Charged and nonpolar side chains lie close together at this site, spread over helix, strand and loop. An antibody has to cover the nonpolar ones while finding partners for any charges it takes out of water. The target is HypA, a nickel metallochaperone for hydrogenase maturation, from Acidobacteriota, and the binder is an antibody Fv. Structures and binding effects alike come from computation, and none is measured.

Target sequence: MHELSIAVSIVDAVCEELQRRGDPRLIAVHLTMGALSGVVKESLLFAYDAACEGTPLAGTQLVIEETPGEEFLVTALEIEDERDAAD

Starting antibody: VH: QVQLVQSGAEVKKPGASVKVSCKASGYTFTDDLINWVRQATGQGLEWMGGMLPRDGFTGYAQKFQGRVTMTTNTAISTAYMELSSLRSEDTAVYYCVRKPVSDGSSGSSNYFVPWGQGTLVTVSS VL: QSVLTQPPSASGTPGQRVTISCSGSSSIMRYDDISWYQQLPGTAPKLLIYSDNKRPSGVPDRFSGSKSGTSASLAIGGLQSEDEADYYCAASGSSIKFGIVFGGGTRLTVL

Predicted structure:
Amino acid sequence: MHELSIAVSIVDAVCEELQRRGDPRLIAVHLTMGALSGVVKESLLFAYDAACEGTPLAGTQLVIEETPGEEFLVTALEIEDERDAAD
Amino acid sequence: QVQLVQSGAEVKKPGASVKVSCKASGYTFTDDLINWVRQATGQGLEWMGGMLPRDGFTGYAQKFQGRVTMTTNTAISTAYMELSSLRSEDTAVYYCVRKPVSDGSSGSSNYFVPWGQGTLVTVSS
Amino acid sequence: QSVLTQPPSASGTPGQRVTISCSGSSSIMRYDDISWYQQLPGTAPKLLIYSDNKRPSGVPDRFSGSKSGTSASLAIGGLQSEDEADYYCAASGSSIKFGIVFGGGTRLTVL
């Protein structure tokens, strides 16, 4: 599944970033996804849950903000007790 | 114009099954989700499940898991919803409805447009 | 018990502005989009508002949507007799991952 490979890449990148920050408790990963990116939002949401199993990200939420263009990037990590903090 | 045209009304006995069809036109049928929503007389709207025709990706509401089957025939741009083990409380109007997946002009896909005209299914003894 | 809570009824007179509320969890209001549907008697629902506050082509600008905190609202300005209908809010997005959740509906009466 194309979306599963994408989800695994997101999870790996986020896990690395959390380690750099001292393993804070993650609530959500914020992703900007362009409508022209070729990615199916519903499939990616399900694939994310599957990719998170057995990682520190289990139970976290993937939050997708759709845009008209081709963007595809993680824009923020939502951390417990620092909900307003930017990535 | 984007249209969803459904099969006609059905009358069924308890324990039977019903299969409602929904023919799509005016867009690429395989690109967007087809969803099914029902409404009992005088009641609200209830999502039953949905499917992406391109690859058969399907999700059902937990209430209907095990009784509902959603399929498509992409050659004729038609979606089907089959509900088995019918009971009187399944008497409702059944709608098919499109949910966009990747249309980029709006930057959003979290809504239902258009709706089919509805199919009344009556379950009575 | 609905995940999205709407008042069961609302009313107004021609020319007035009315609002219909839609309350949900902080997760829904934070991570999902709100859409609104009008259902005239005996007809299928029609999309009025998507992405919280956007109107599709063909919907008059006297219909508007907003979302704040744990609540969303549909406003109808310049109320007309043909606005008498049932109105549903709905949520879909990142927390309602597949499909859509509807509010219980509001019956609007034009006096």
């Amino acid at each position: 599944m194309h979306e599963l490979s994408i989800a695994v890449s997101i999870v790996d990148a986020v896990c690395e970033e959390l380690q750099r920050r001292g393993d804070p408790r993650l609530i959500a990963v914020h992703l900007t996804m362009g409508a022209l990116s070729g990615v199916v939002k519903e499939s990616l949401l399900f694939a994310y849950d599957a990719a998170c199993e057995g990682t520190p990200l289990a139970g976290t939420q993937l939050v997708i903000e759709e845009t008209p263009g081709e963007e595809f990037l993680v824009t923020a990590l939502e951390i417990e007790d620092e909900r307003d903090a930017a990535d | 114009q984007v249209q969803l045209v459904q099969s006609g009304a059905e009358v069924k006995k308890p324990g039977a099954s019903v299969k409602v069809s929904c023919k799509a036109s005016g867009y690429t049928f395989t690109d967007d989700l087809i969803n099914w929503v029902r409404q009992a007389t005088g009641q609200g709207l209830e999502w039953m499940g949905g499917m992406l025709p391109r690859d058969g990706f399907t999700g059902y509401a937990q209430k209907f898991q095990g009784r509902v089957t959603m399929t498509t025939n992409t050659a004729i741009s038609t979606a089907y919803m089959e509900l088995s083990s019918l009971r009187s409380e399944d008497t409702a109007v059944y709608y098919c409805v499109r949910k966009p997946v990747s249309d980029g002009s709006s930057g959003s896909s979290n809504y239902f447009v258009p709706w089919g005209q509805g199919t009344l299914v009556t379950v009575s003894s | 018990q609905s995940v999205l809570t709407q008042p069961p009824s609302a009313s107004g007179t021609p020319g007035q502005r009315v609002t219909i509320s839609c309350s949900g969890s902080s997760s829904i209001m934070r991570y999902d989009d709100i859409s609104w549907y009008q259902q005239l008697p005996g007809t299928a629902p029609k999309l009025l508002i998507y992405s919280d506050n956007k109107r599709p082509s063909g919907v008059p600008d006297r219909f508007s949507g907003s979302k704040s905190g744990t609540s969303a609202s549909l406003a109808i300005g310049g109320l007309q007799s043909e606005d008498e209908a049932d109105y549903y809010c709905a949520a879909s997005g990142s927390s309602i991952k597949f499909g859509i959740v509807f509010g219980g509906g509001t019956r609007l009466t034009v006096l």

Numbering runs sequentially along each chain and follows no antibody scheme. Each variant is compared with the parent sequence, meaning the best design up to that point.

Light-chain F98Y adds a hydroxyl to a CDR-L3 ring that has no consistent contact with the target. The variant underperforms in silico. The tyrosine rests against target F46, so the contacts do not explain the loss, though the hydroxyl may be costly to bury.

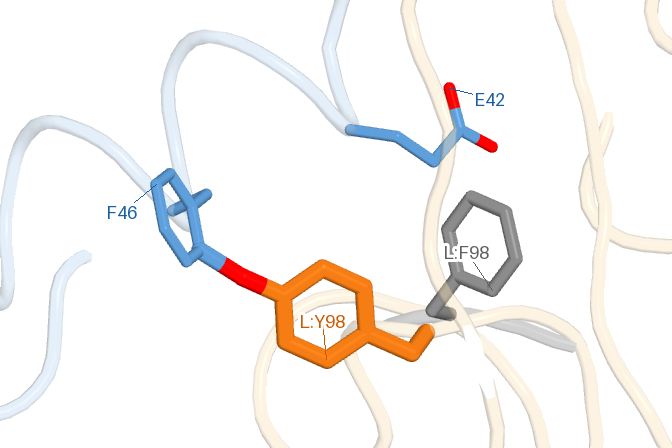
Light-chain F98Y near target E42 and F46, with the old side chain in gray, the new one in orange and target residues in blue. The close-ups each come from a single predicted structure, whose polar contacts are dashed; some don't hold up in repeat predictions, and the text doesn't count them.

Light-chain S94M replaces a CDR-L3 serine that sits against target V63 and hydrogen-bonds to target Q61 through its own backbone and to the backbone of target I64. The result is a large predicted loss. No reliable binding arrangement emerges, plausibly because methionine lacks the hydroxyl and needs more room beside the strand.

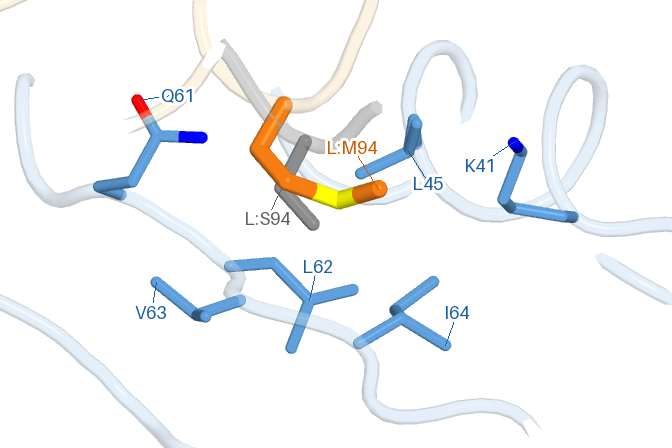
Light-chain S94M with target K41, L45 and Q61 through I64.

Light-chain F98R puts a positive charge in place of the phenylalanine, which has no regular target partner. It is predicted to destabilize the complex severely, and the antibody's placement becomes uncertain. The ring may support the loop in a way that a flexible, charged side chain cannot.

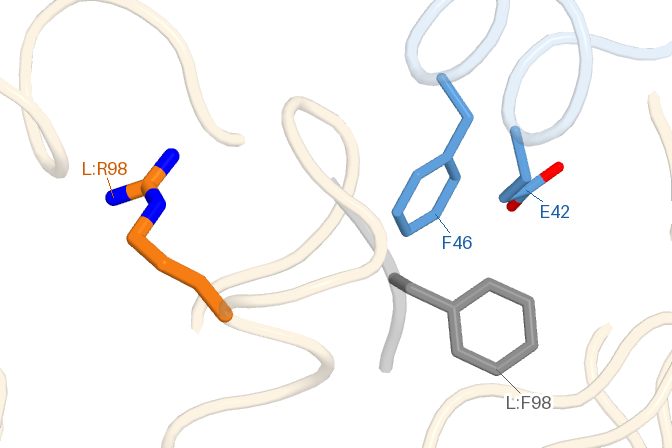
Light-chain F98R, overlaid on the parent's pose, with target E42 and F46.

Heavy-chain K99R alters a CDR-H3 lysine that forms a salt bridge with target E42 while lying near the like charge of target K41. The variant underperforms badly in silico and yields no trustworthy pose. Since the charge is preserved, shape is the likelier cause: arginine's broad guanidinium group may not fit where lysine's compact amine does.

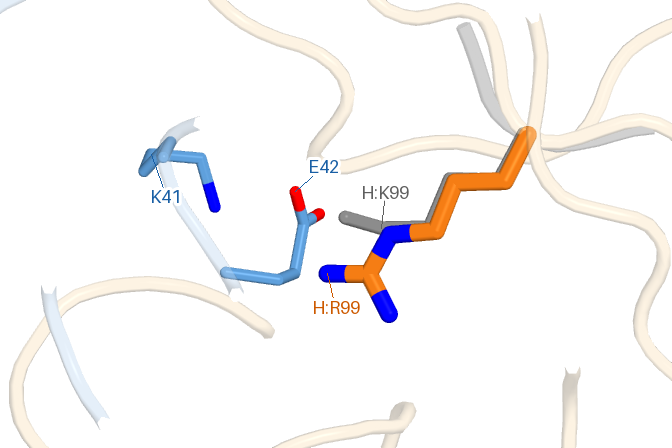
Heavy-chain K99R, overlaid on the parent's pose, with target K41 and E42.

Heavy-chain V101W enlarges a CDR-H3 residue that lies against target V40. This brings a predicted loss, and the modelled complex is too uncertain to assign contacts. Both residues are hydrophobic, so the bulk of the indole is the probable obstacle.

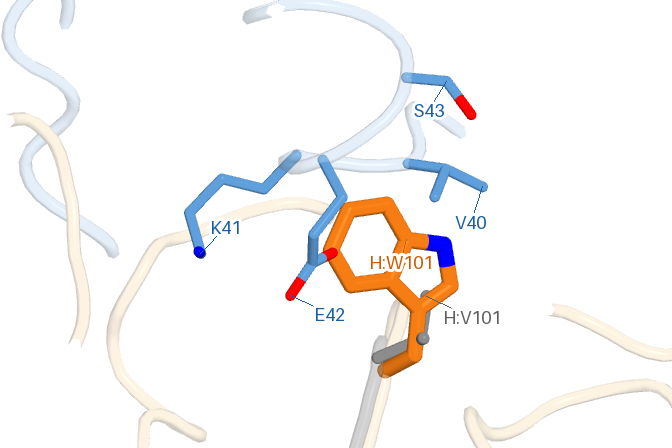
Heavy-chain V101W, overlaid on the parent's pose, with target V40 through S43.

Heavy-chain F57I changes the CDR-H2 ring that covers E42, S43 and F46 on a target helix. The mutation is predicted to destabilize the complex. Isoleucine only grazes target S43, suggesting that a shorter, branched side chain cannot reach across this surface.

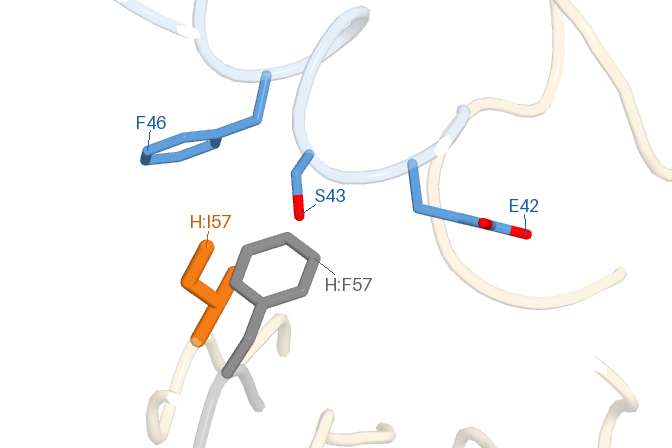
Heavy-chain F57I with target E42, S43 and F46.

Heavy-chain L52M swaps a CDR-H2 leucine, also in contact with target V40, for an unbranched residue of similar size. It underperforms in silico. Methionine finds no lasting contact, and heavy-chain F57 loses its packing against target E42. Leucine may therefore both cover the valine and position the neighboring ring.

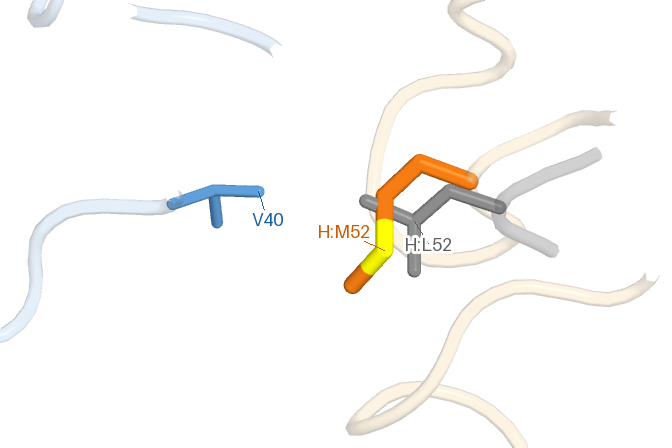
Heavy-chain L52M with target V40.

Heavy-chain F57Y adds a hydroxyl to the ring lying over target E42, S43 and F46. The predicted loss is large, with no dependable pose. Aromatic character is evidently not enough, and the ring's tip may sit where a polar group finds neither space nor a partner.

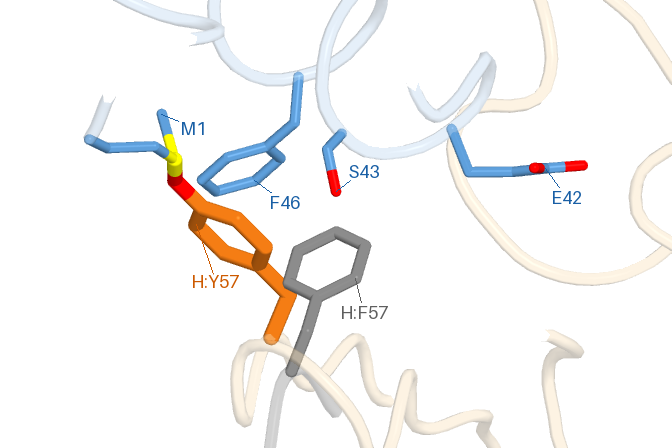
Heavy-chain F57Y with target M1, E42, S43 and F46.

Light-chain S94R places a long cation where serine meets target Q61, V63 and I64. The variant falls far short of the parent sequence in silico, and its docking is unresolved. As with methionine, crowding and the missing hydroxyl could account for this.

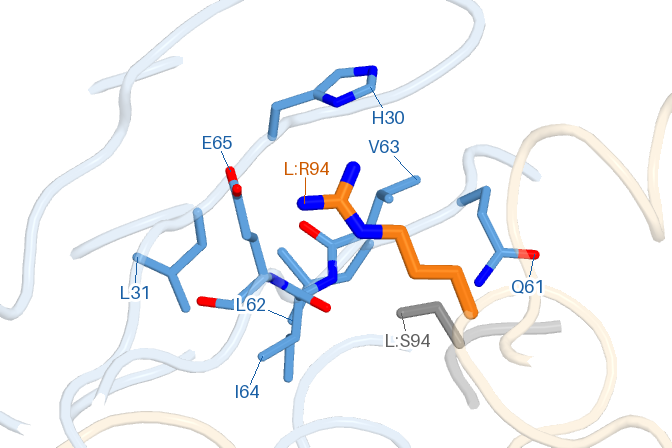
Light-chain S94R, overlaid on the parent's pose, with target H30, L31 and Q61 through E65.

Heavy-chain F57M offers a flexible, nonpolar side chain in place of the ring on target E42, S43 and F46. Predicted binding is essentially unchanged, and the parent sequence stays. Methionine keeps the contacts with target E42 and S43 but not F46. Taken with isoleucine and tyrosine, this suggests that the position needs nonpolar reach more than it needs a ring.

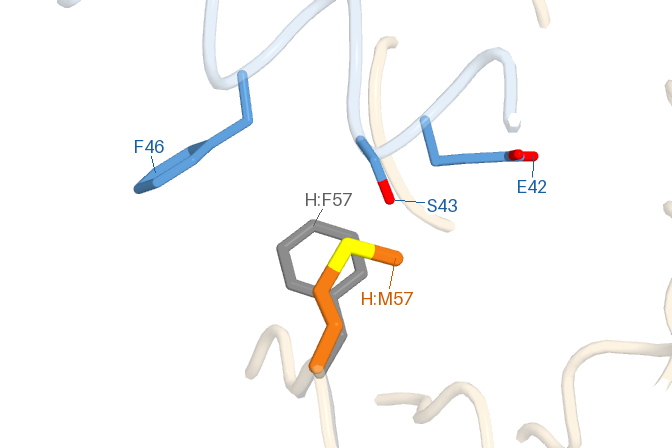
Heavy-chain F57M with target E42, S43 and F46.

Light-chain S95D introduces a negative charge at a CDR-L3 serine that just brushes target Q61. A large predicted loss follows, and the antibody has no well-defined placement. So slight a contact does not explain this, although aspartate may be repelled by the acidic site or may disturb the adjacent light-chain S94.

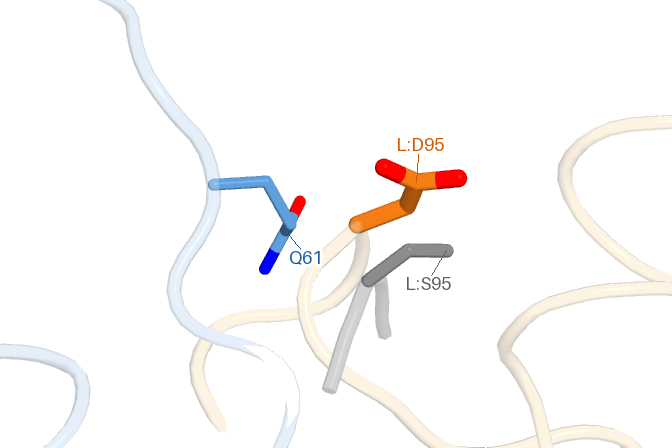
Light-chain S95D, overlaid on the parent's pose, with target Q61.

Light-chain S94W puts the largest side chain in place of the serine beside target Q61, V63 and I64. It is predicted to destabilize the complex strongly, again without a credible pose. Methionine, arginine and tryptophan differ chemically, but all are bigger and lack the hydroxyl, which points to a tight, polar fit against the strand.

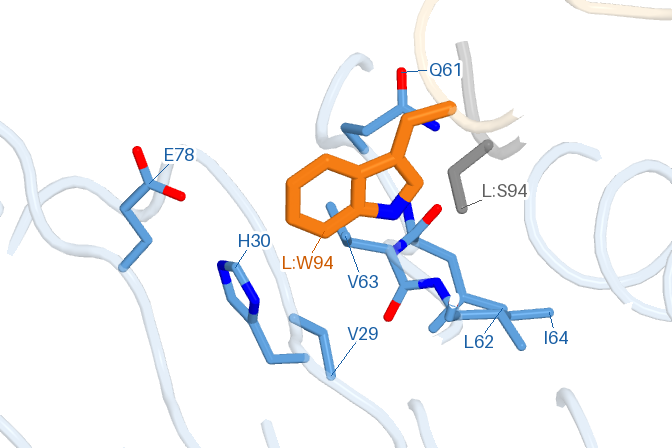
Light-chain S94W, overlaid on the parent's pose, with target V29, H30, Q61 through I64 and E78.

Light-chain F98P exchanges the ring, which has no steady hold on the target, for a residue that constrains the backbone. The variant underperforms by a wide margin in silico, and no convincing complex forms. Together, the substitutions here suggest that phenylalanine helps to shape CDR-L3 or its surroundings.

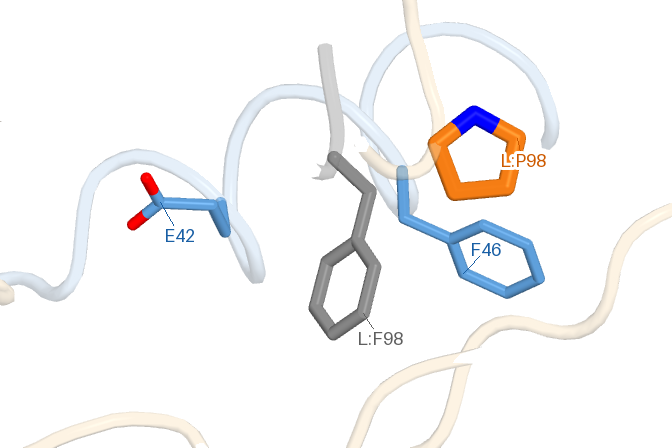
Light-chain F98P with target E42 and F46.

Heavy-chain S108R adds length and positive charge at a CDR-H3 serine that only skims target E66. It gives a predicted gain and is carried into the parent sequence. The arginine also just skims that glutamate, with no salt bridge, but heavy-chain N110 gains a hydrogen bond to it. The benefit may come from a small shift in the loop or from longer-range attraction to the acidic target.

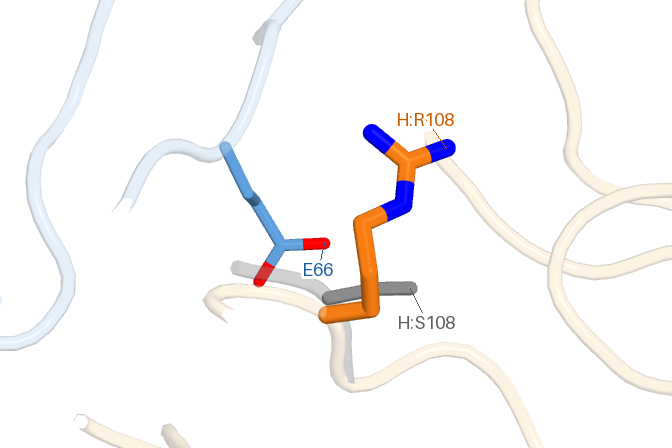
Heavy-chain S108R with target E66.

Heavy-chain N110G removes the CDR-H3 amide that now hydrogen-bonds to target K41 and E66. The predicted loss is large, and the pose becomes unreliable. An amide can accept a hydrogen bond from lysine while donating one to glutamate. Glycine has no side chain to do either and may also loosen the loop.

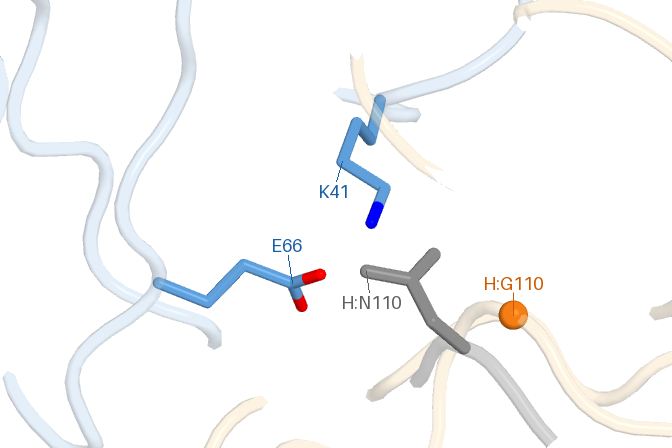
Heavy-chain N110G with target K41 and E66.

Heavy-chain G104R builds a long side chain onto a CDR-H3 glycine in faint contact with target A35 and P68. The variant outperforms the parent sequence in silico and replaces it, retaining heavy-chain S108R. The new arginine lies against L36 in a target loop. Its hydrocarbon stem probably supplies useful packing, while the charged tip could remain in water.

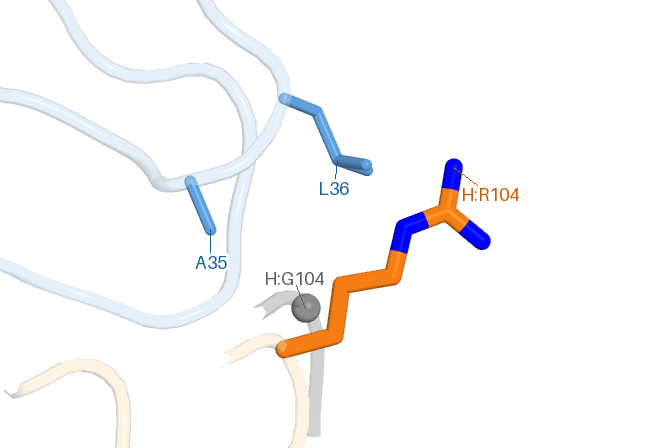
Heavy-chain G104R with target A35 and L36.

Heavy-chain S109N lengthens a CDR-H3 serine that hydrogen-bonds to target E66 through both backbone and side chain. It is predicted to destabilize the complex greatly and is not kept. Asparagine makes only glancing contact with target K41, E42 and E66. Light-chain F98 gains packing against target E42, but heavy-chain R104 leaves target L36. The larger residue seems to displace the loop from its anchor.

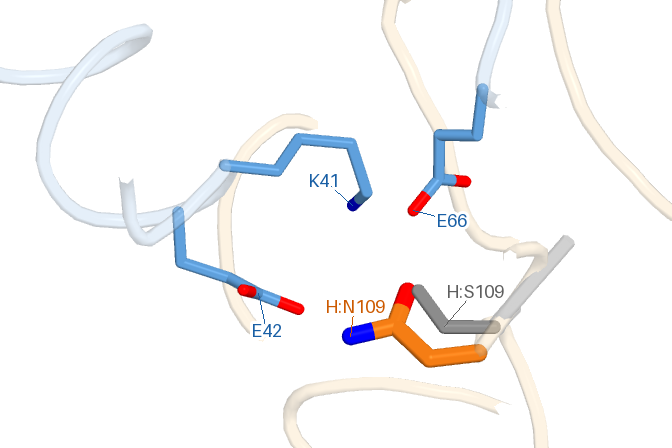
Heavy-chain S109N with target K41, E42 and E66.

The best design overall is heavy-chain S108R+G104R, with the light chain unchanged. It far outperforms the starting antibody in silico, although confidence in its modelled interface is only moderate.

Final antibody: VH: QVQLVQSGAEVKKPGASVKVSCKASGYTFTDDLINWVRQATGQGLEWMGGMLPRDGFTGYAQKFQGRVTMTTNTAISTAYMELSSLRSEDTAVYYCVRKPVSDRSSGRSNYFVPWGQGTLVTVSS VL: QSVLTQPPSASGTPGQRVTISCSGSSSIMRYDDISWYQQLPGTAPKLLIYSDNKRPSGVPDRFSGSKSGTSASLAIGGLQSEDEADYYCAASGSSIKFGIVFGGGTRLTVL

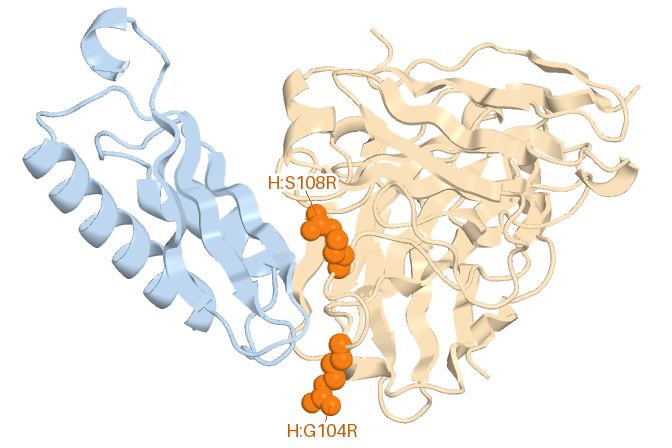
The final complex, with the target in pale blue, the antibody in pale orange and the side chains of heavy-chain S108R+G104R as orange spheres.

On this target, the predictions favor a closely fitted polar core. Small hydroxyl side chains suit light-chain S94, against the target strand from Q61 to I64, and heavy-chain S109, at target E66. The amide of heavy-chain N110 links target K41 and E66, and lysine is preferred over arginine at heavy-chain K99, opposite target E42.

Around that core, they favor nonpolar residues of the appropriate shape: heavy-chain L52 and V101 on target V40, phenylalanine or methionine at heavy-chain position 57 over target E42 and S43, and light-chain F98, which meets target F46 in the final model. Arginine is favored at heavy-chain positions 104 and 108, where the original residues make little contact.

Other modelled contacts remain untested by mutation. Light-chain R30 and K97 form salt bridges with target E78 and D49, respectively, and light-chain Y31 covers target Q61 and V63. Heavy-chain L33 and S102 touch target E42 and A35, respectively, while light-chain D33 lies near the like charge of target E66.

The predictions argue against enlarging the anchoring serines or heavy-chain V101, removing the heavy-chain N110 amide, adding a hydroxyl to either phenylalanine, or placing aspartate at light-chain position 95. They also caution against treating a residue as free to change just because it hardly touches the target.